# Interface mutations in an antibody Fv against an Anaerofustis glutaredoxin domain

The target is a glutaredoxin domain-containing protein from Anaerofustis, possibly represented here by a single domain.

Target sequence: MSRVTIYTTKTCPYCKMAKELLTQKGIDFEERILEFGSEELTELVKKTHHRTVPQIFFGEEFIGGYDDLQKYLTTKEFIEK

Starting Fv: VH: QVQLQESGPELVKPGASVKISCKASGYTFTFYEMSWVKQSNGKSLEWIGIIAAWDGQTNYNQKFKGKATLTVDQASSTAYMQLNSLTSEDSAVYYCVRGSRKYGSLAYWGQGTTLTVSS VL: DIVLTQSPSSIYASLGERVTLTCKASQDISKILNWFQQKPGKSPKTLIYRADNLADGVPSRFSGGGSGQDYSLTISSLEFEDIGIYYCLQDLKFPFTFGGGTRLEIK

The two are predicted to dock like this:
Amino acid sequence: MSRVTIYTTKTCPYCKMAKELLTQKGIDFEERILEFGSEELTELVKKTHHRTVPQIFFGEEFIGGYDDLQKYLTTKEFIEK
Amino acid sequence: QVQLQESGPELVKPGASVKISCKASGYTFTFYEMSWVKQSNGKSLEWIGIIAAWDGQTNYNQKFKGKATLTVDQASSTAYMQLNSLTSEDSAVYYCVRGSRKYGSLAYWGQGTTLTVSS
Amino acid sequence: DIVLTQSPSSIYASLGERVTLTCKASQDISKILNWFQQKPGKSPKTLIYRADNLADGVPSRFSGGGSGQDYSLTISSLEFEDIGIYYCLQDLKFPFTFGGGTRLEIK
């Protein structure tokens, strides 16, 4: 199983929802918390072309944000088993 | 529908302060950021700063530090911008602008608040 | 600060003409660039997001392109309702910055 990484900022509401969804589905993940307005967040946005958090990766594959995760997990449910 | 209703036009004297409000409706206020934008001479647009409605954290354009203070009231779903020490150069239209996950940081615009600082 | 330079500053064009506006960034902004239209008396409205994606409800005669530092907005066939001011914005890095605007008028 590919490692799941979620990039967040502290207290971000959609970040909380994404982590809850991953936990509910039994998917382990690593969280990398970035500071609002930081250079690290800017470099992530340049890489993914995704302006907001959360930003979610399954292995090296960029899935997107919360809405993208919901769609991805619905499509991938049987594959994970 | 996302709606941002700004307070009405202001006519003020130099040296005064003003507080412009932006009442949000049609969405969960605390899930989004709010920016403020100045439009001068009917054309020039400048980003003033941004506030996260969920925790009140701000980032300001350095040009507006000391001039503008951004706050939110979560209970009333309202964002505020206070402008201090007004001069004629502060005369402009001021917009509140909500971010969007899809369209970026400046997605939904209020109707604008005209501020006139007469000498 | 990332400077966005829009050109031309004004366009006077005939109905049905193809119109192209440009926006040059002072550094690579990796397509984190939006285009806005401000019609007379109205607030700005998103036309294009992330350089080349058409916002919902925007007519298909509008398109965006570019990458790196060089971006463009094209109106394939100018209509009377397209009169207004067009802005580019980068929202990659604080402070967010606008181009100076391009005023579009009908001959």

The site spans target Lys10 to Met17, Phe36 and Gly37, a helix from Glu39 to Lys46, a loop from His49 to Thr52, and Asp67. Numbering is sequential along each chain, and antibody residues are labelled VH or VL. All structures are computer models, and the binding effects are predicted from them rather than measured.

## VH E33W and R101T

VH Glu33 grazes target Phe36. VH Arg101, in CDR-H3, packs against and hydrogen-bonds to target Tyr14 and forms a salt bridge with Asp67. With both mutations, binding is predicted to weaken.

VH Trp33 packs against target Phe36, but VH Thr101 meets only target Thr52, and VH Ser105 loses its hydrogen bond to target Arg51. Threonine probably lacks the reach and charge to replace arginine.

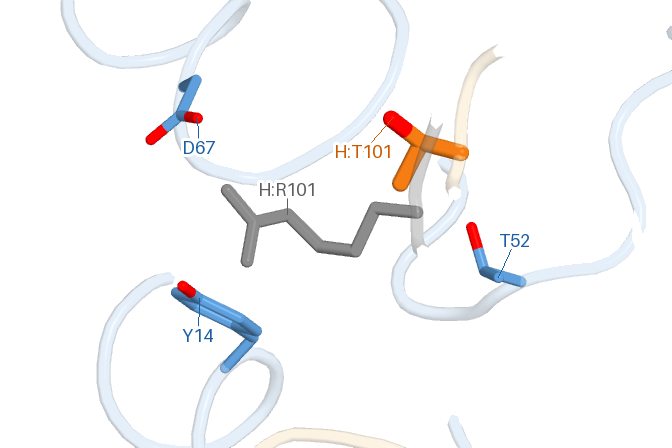
VH R101T with target Tyr14, Thr52 and Asp67; close-ups show old side chains in gray, new ones in orange and target residues in blue. Here and below, any dashes link polar atoms that lie close in one sampled model; the discussion ignores those that don't recur across predictions.

## VL S30G and L92I

VL Ser30 rests against target Lys46, and VL Leu92 against target Thr42, Val45 and Lys46. This candidate is modelled as a worse binder than the running best.

VL Ile92 keeps the same partners, and VL Gly30 makes a backbone hydrogen bond to target His49. Across the interface, VH Tyr32 loses its hydrogen bond to target Tyr14, suggesting a small shift in pose.

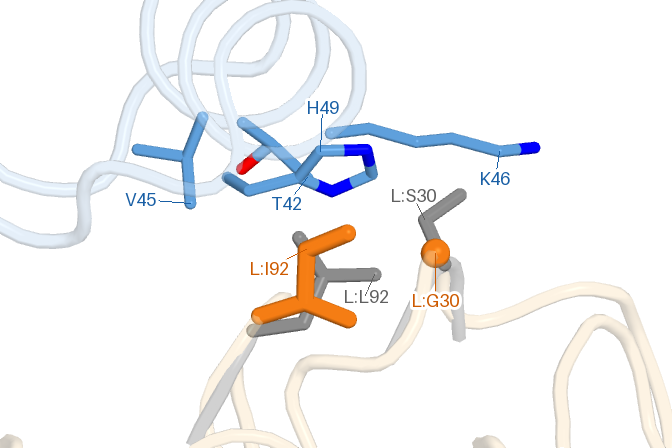
VL L92I and S30G with target Thr42, Val45, Lys46 and His49.

## VH E33G and W54Y

VH Glu33 lies at the edge of target Phe36, while VH Trp54 hydrogen-bonds to target Thr11 and covers Thr11 and Pro13. The pair is flagged as probably far looser than the running best.

The complex cannot be modelled with confidence. Losing the broad indole ring is a plausible cause, although glycine may also loosen CDR-H1.

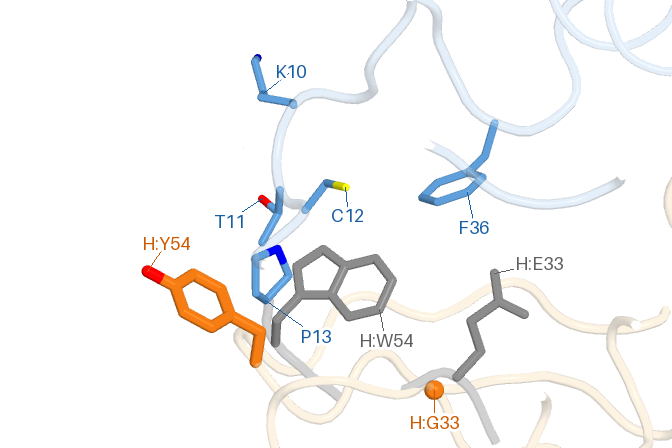
VH W54Y and E33G with target Lys10 to Pro13 and Phe36.

## VH I50F and W54Y, VL F96Y

VH Ile50 contacts target Phe36, VH Trp54 target Thr11 and Pro13, and VL Phe96 target Arg51. These mutations are expected to leave the Fv binding much less tightly.

VH Phe50 still meets target Phe36, but VL Tyr96 only brushes target Arg51. VH Tyr54 keeps target Pro13 and loses Thr11, suggesting that tyrosine cannot reproduce tryptophan's combination of packing and hydrogen bonding.

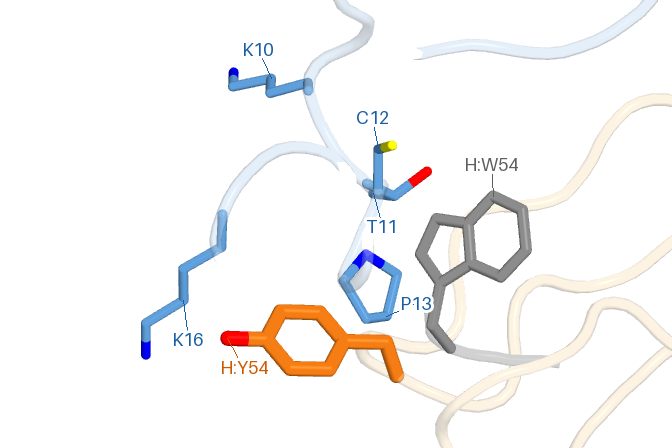
VH W54Y with target Lys10 to Pro13 and Lys16.

## VH I50M and N59R, VL I32K

VH Ile50 packs against target Phe36, VH Asn59 skims target Phe36 and Gly37, and VL Ile32 sits on target Val45 and His49. In the prediction, this candidate binds far less tightly than the running best.

No reliable pose emerges. One possible cause is VL Lys32, which brings positive charge to a nonpolar contact near target Arg51.

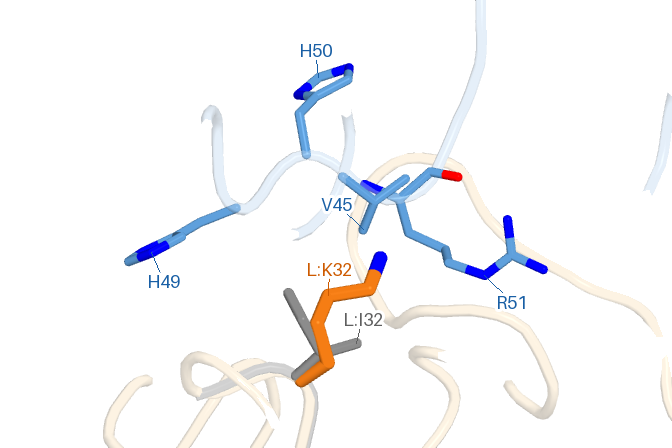
VL I32K, laid onto the earlier design's pose, with target Val45, His49, His50 and Arg51.

## VH S100N and VL S30R

VH Ser100 lightly touches target Thr52, and VL Ser30 contacts target Lys46. If both are replaced, binding is predicted to weaken greatly.

The binding geometry becomes uncertain. Arginine beside target Lys46 could be repelled, though the VH mutation may also contribute.

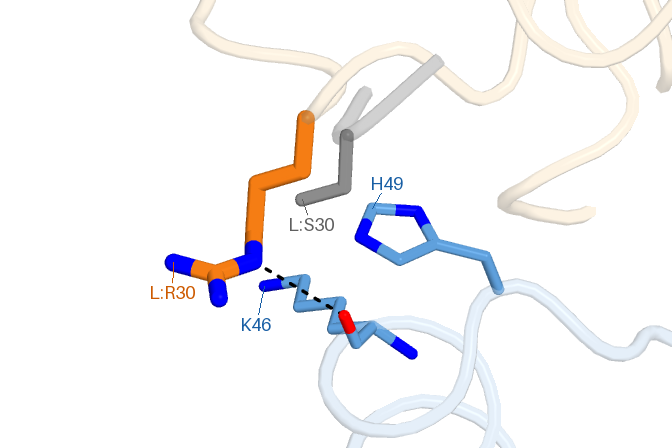
VL S30R with target Lys46 and His49.

## VH T30Q and N59H, VL L92E

VH Thr30 grazes target Pro13, VH Asn59 borders target Phe36 and Gly37, and VL Leu92 lies against target Thr42, Val45 and Lys46. The candidate is modelled as a much worse binder than the running best.

No dependable arrangement is found. Burying glutamate where leucine covered the target helix would be costly, which offers one explanation.

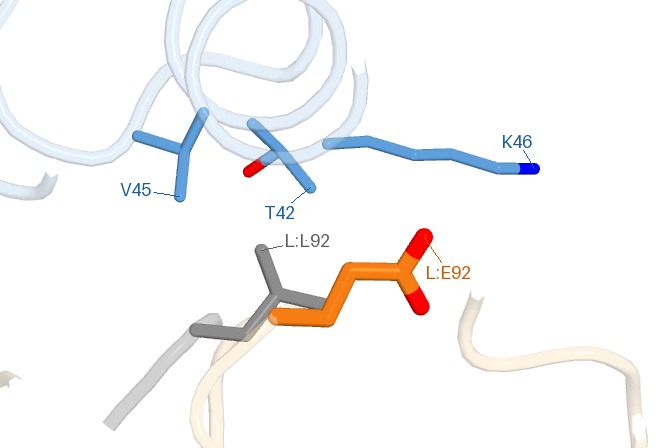
VL L92E with target Thr42, Val45 and Lys46.

## VH D55A and N59I, VL R50M

VH Asp55 hydrogen-bonds to target Thr11. VH Asn59 just reaches target Phe36 and Gly37, as VL Arg50 does target His49. Predicted binding is about level with the running best, which is retained.

VH Ala55 gives up the hydrogen bond. VH Ile59 packs against target Phe36, and VL Met50 takes over target His49 from VL Ile32. Gains and losses may cancel.

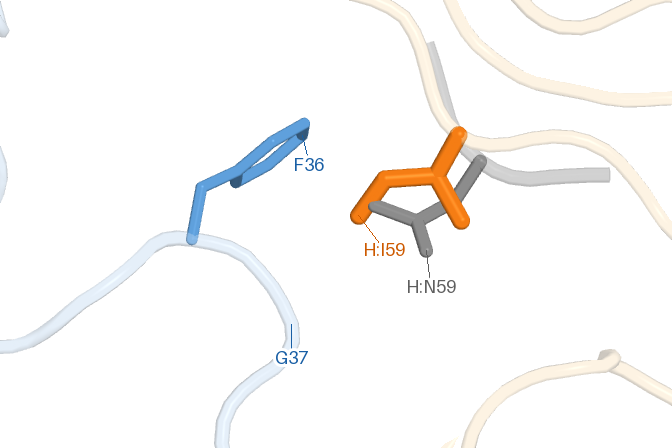
VH N59I with target Phe36 and Gly37.

## VH F31M, VL D28S and S30D

VH Phe31 spans target Pro13, Tyr14 and Met17. VL Asp28 forms a salt bridge with target Lys46, which VL Ser30 also touches. Together, the mutations are expected to leave binding less tight.

VH Met31 misses target Met17, and VL Ser28 has no lasting contact. VL Asp30 packs against target Lys46 without restoring the salt bridge. Either loss could explain the result.

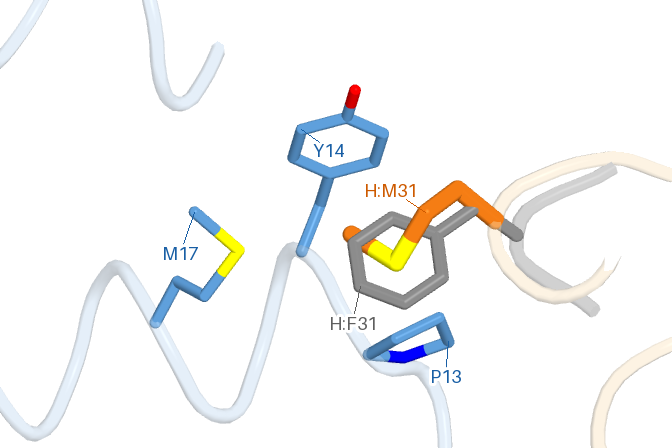
VH F31M with target Pro13, Tyr14 and Met17.

## VH Q57E and VL F96L

VH Gln57 lies against target Phe36, and VL Phe96 against target Arg51. This candidate is predicted to bind about as tightly as the running best and is not adopted.

VH Glu57 keeps its packing but approaches the like-charged target Glu35. VL Leu96 and VH Ser105 both lose target Arg51, so those contacts appear dispensable.

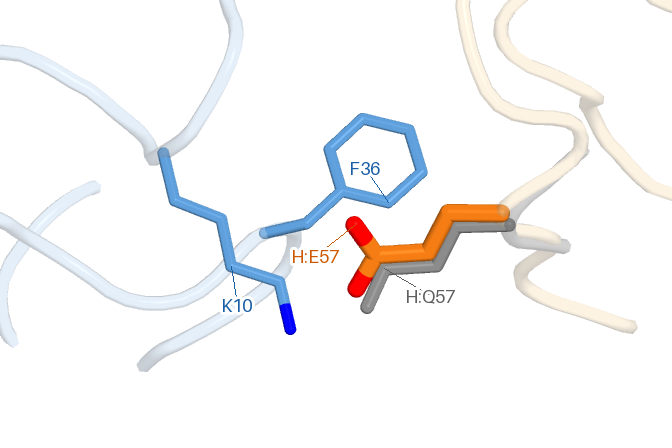
VH Q57E with target Lys10 and Phe36.

## VH A52L and L106F

Neither VH Ala52, in CDR-H2, nor VH Leu106, in CDR-H3, contacts the target consistently. With these mutations, binding is predicted to improve, and the candidate becomes the running best.

VH Leu52 now packs against target Phe36, while VH Phe106 stays off the target. The longer aliphatic side chain probably fills space beside the aromatic ring, although an indirect effect of VH Phe106 is possible.

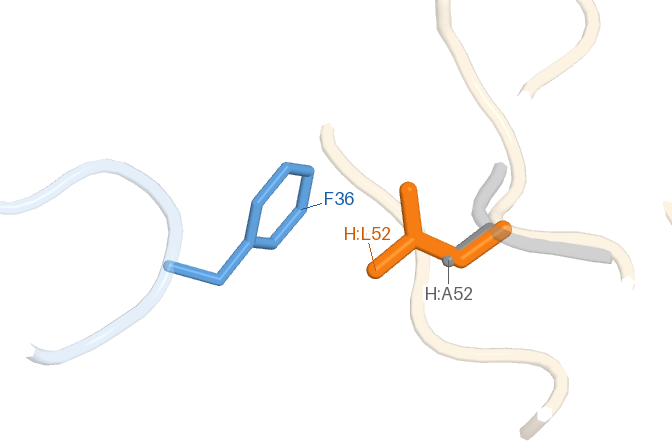
VH A52L with target Phe36.

## VH L52F and R101L, VL D91E

VH Leu52 contacts target Phe36, VH Arg101 engages target Tyr14 and Asp67, and VL Asp91 packs and forms a salt bridge with target Arg51. The candidate is computed to be a far worse binder than the running best.

Its pose is unresolved. Leucine cannot supply the polar bonds of VH Arg101, and the other two side chains may crowd their partners.

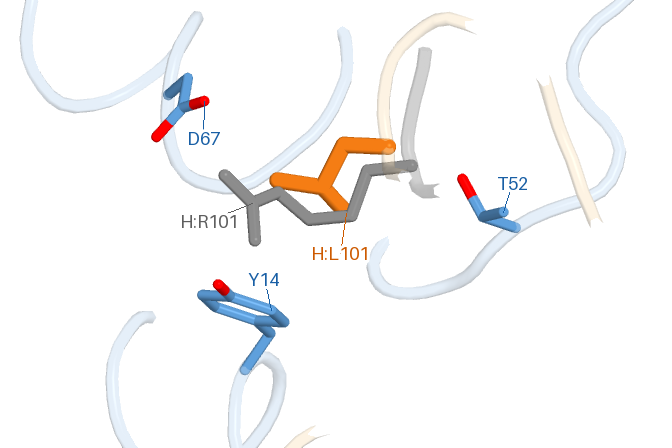
VH R101L with target Tyr14, Thr52 and Asp67.

## VL K31Y and D91I

VL Lys31 has no persistent target contact, whereas VL Asp91 pairs with target Arg51. Predicted binding is essentially indistinguishable from the running best, which stays in place.

VL Tyr31 packs against target His49. VL Ile91 packs against target Arg51 and hydrogen-bonds to it through the backbone, while VH Ser105 loses its bond there. Added packing may offset the missing salt bridge.

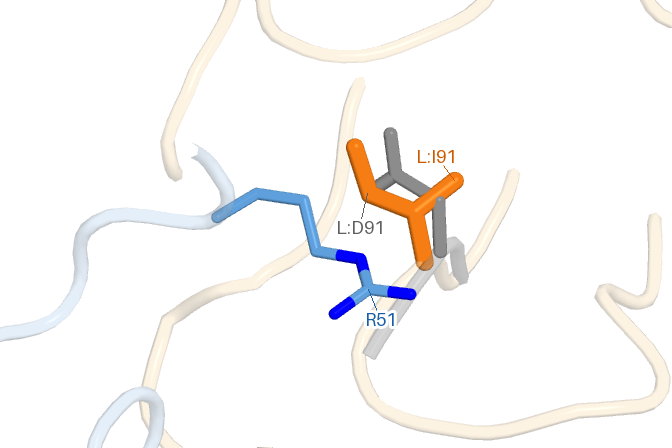
VL D91I with target Arg51.

## VH F31W, R101Y and S105Q

VH Phe31 covers target Pro13, Tyr14 and Met17, VH Arg101 links target Tyr14 and Asp67, and VH Ser105 hydrogen-bonds to target Arg51. The mutations are expected to leave binding far weaker.

VH Trp31 loses target Pro13, and VH Tyr101 merely skims target His50, Thr52 and Gly65. VH Gln105 packs against target Arg51, whose salt bridge to VL Asp91 disappears. Losing both ionic pairs probably contributes.

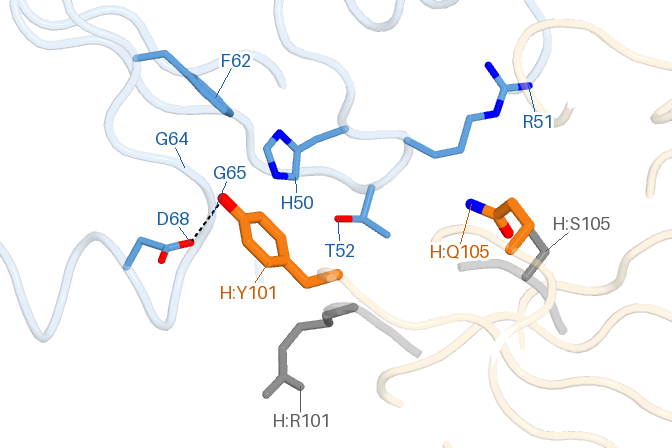
VH R101Y and S105Q with nearby target residues, including His50, Arg51, Thr52 and Gly65.

## VL S30A and K31Y

VL Ser30 touches target Lys46, while VL Lys31 lacks a regular partner. This candidate is predicted to bind more tightly than the running best and replaces it.

VL Ala30 maintains its contact, and VL Tyr31 again packs against target His49, now with VL Asp91 intact. That added ring contact is the likelier source of the gain.

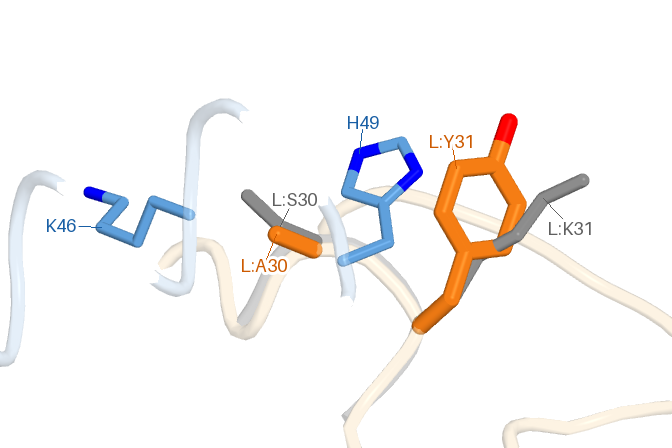
VL S30A and K31Y with target Lys46 and His49.

## VH S105G and F106L, VL A30S

VH Ser105 hydrogen-bonds to target Arg51, VH Phe106 makes no regular contact, and VL Ala30 meets target Lys46. The latter two mutations restore starting residues. Binding is predicted to improve, and all three are carried forward.

VH Gly105 only grazes target Arg51, and VH Leu106 remains off the target. VL Ser30 still touches target Lys46, which regains its salt bridge to VL Asp28. Glycine may let CDR-H3 settle differently, but the contacts do not single out a cause.

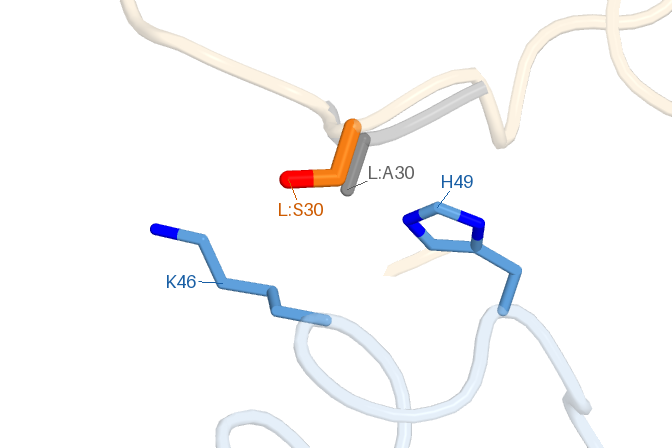
VL A30S with target Lys46 and His49.

## What the predictions favor

The last candidate is the best overall. It differs from the start by VH A52L, VH S105G and VL K31Y, has a confidently modelled interface, and is predicted to bind far better.

Final Fv: VH: QVQLQESGPELVKPGASVKISCKASGYTFTFYEMSWVKQSNGKSLEWIGIILAWDGQTNYNQKFKGKATLTVDQASSTAYMQLNSLTSEDSAVYYCVRGSRKYGGLAYWGQGTTLTVSS VL: DIVLTQSPSSIYASLGERVTLTCKASQDISYILNWFQQKPGKSPKTLIYRADNLADGVPSRFSGGGSGQDYSLTISSLEFEDIGIYYCLQDLKFPFTFGGGTRLEIK

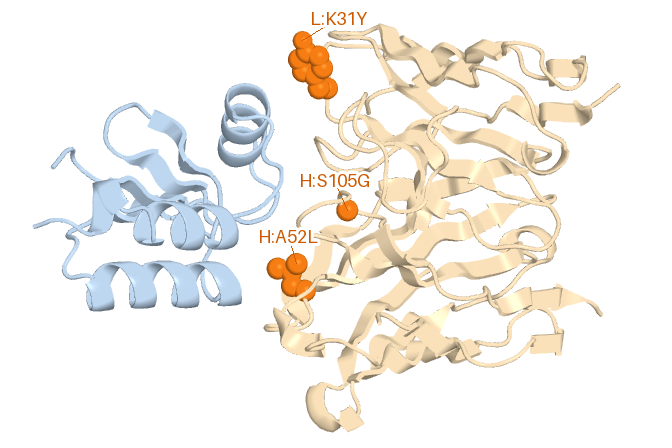
The final complex, with the target in pale blue, the Fv in pale orange and side chains that differ from the start as orange spheres.

Because mutations were tested in groups, individual preferences are inferred. Around target Thr11 to Met17, the predictions favor VH Phe31 and Trp54 for aromatic packing, with VH Arg101 bridging target Tyr14 and Asp67. Every candidate replacing one of these fares worse.

Target Phe36 appears to suit leucine at VH 52, and target His49 tyrosine at VL 31. The helix around target Val45 favors aliphatic VL Ile32 and Leu92. VL Asp28, Asp91 and Lys93 complement target Lys46, Arg51 and Glu39, respectively, although isoleucine can be tolerated at VL 91. Serine or alanine suits VL 30, and VH 105 needs no hydrogen-bonding side chain.

The predictions argue against charges at VL 30, 32 and 92, arginine or histidine at VH 59, and bulky rings at VH 50 or 52. They favor keeping the aromatic and ionic anchors while adding packing from positions that previously made no contact.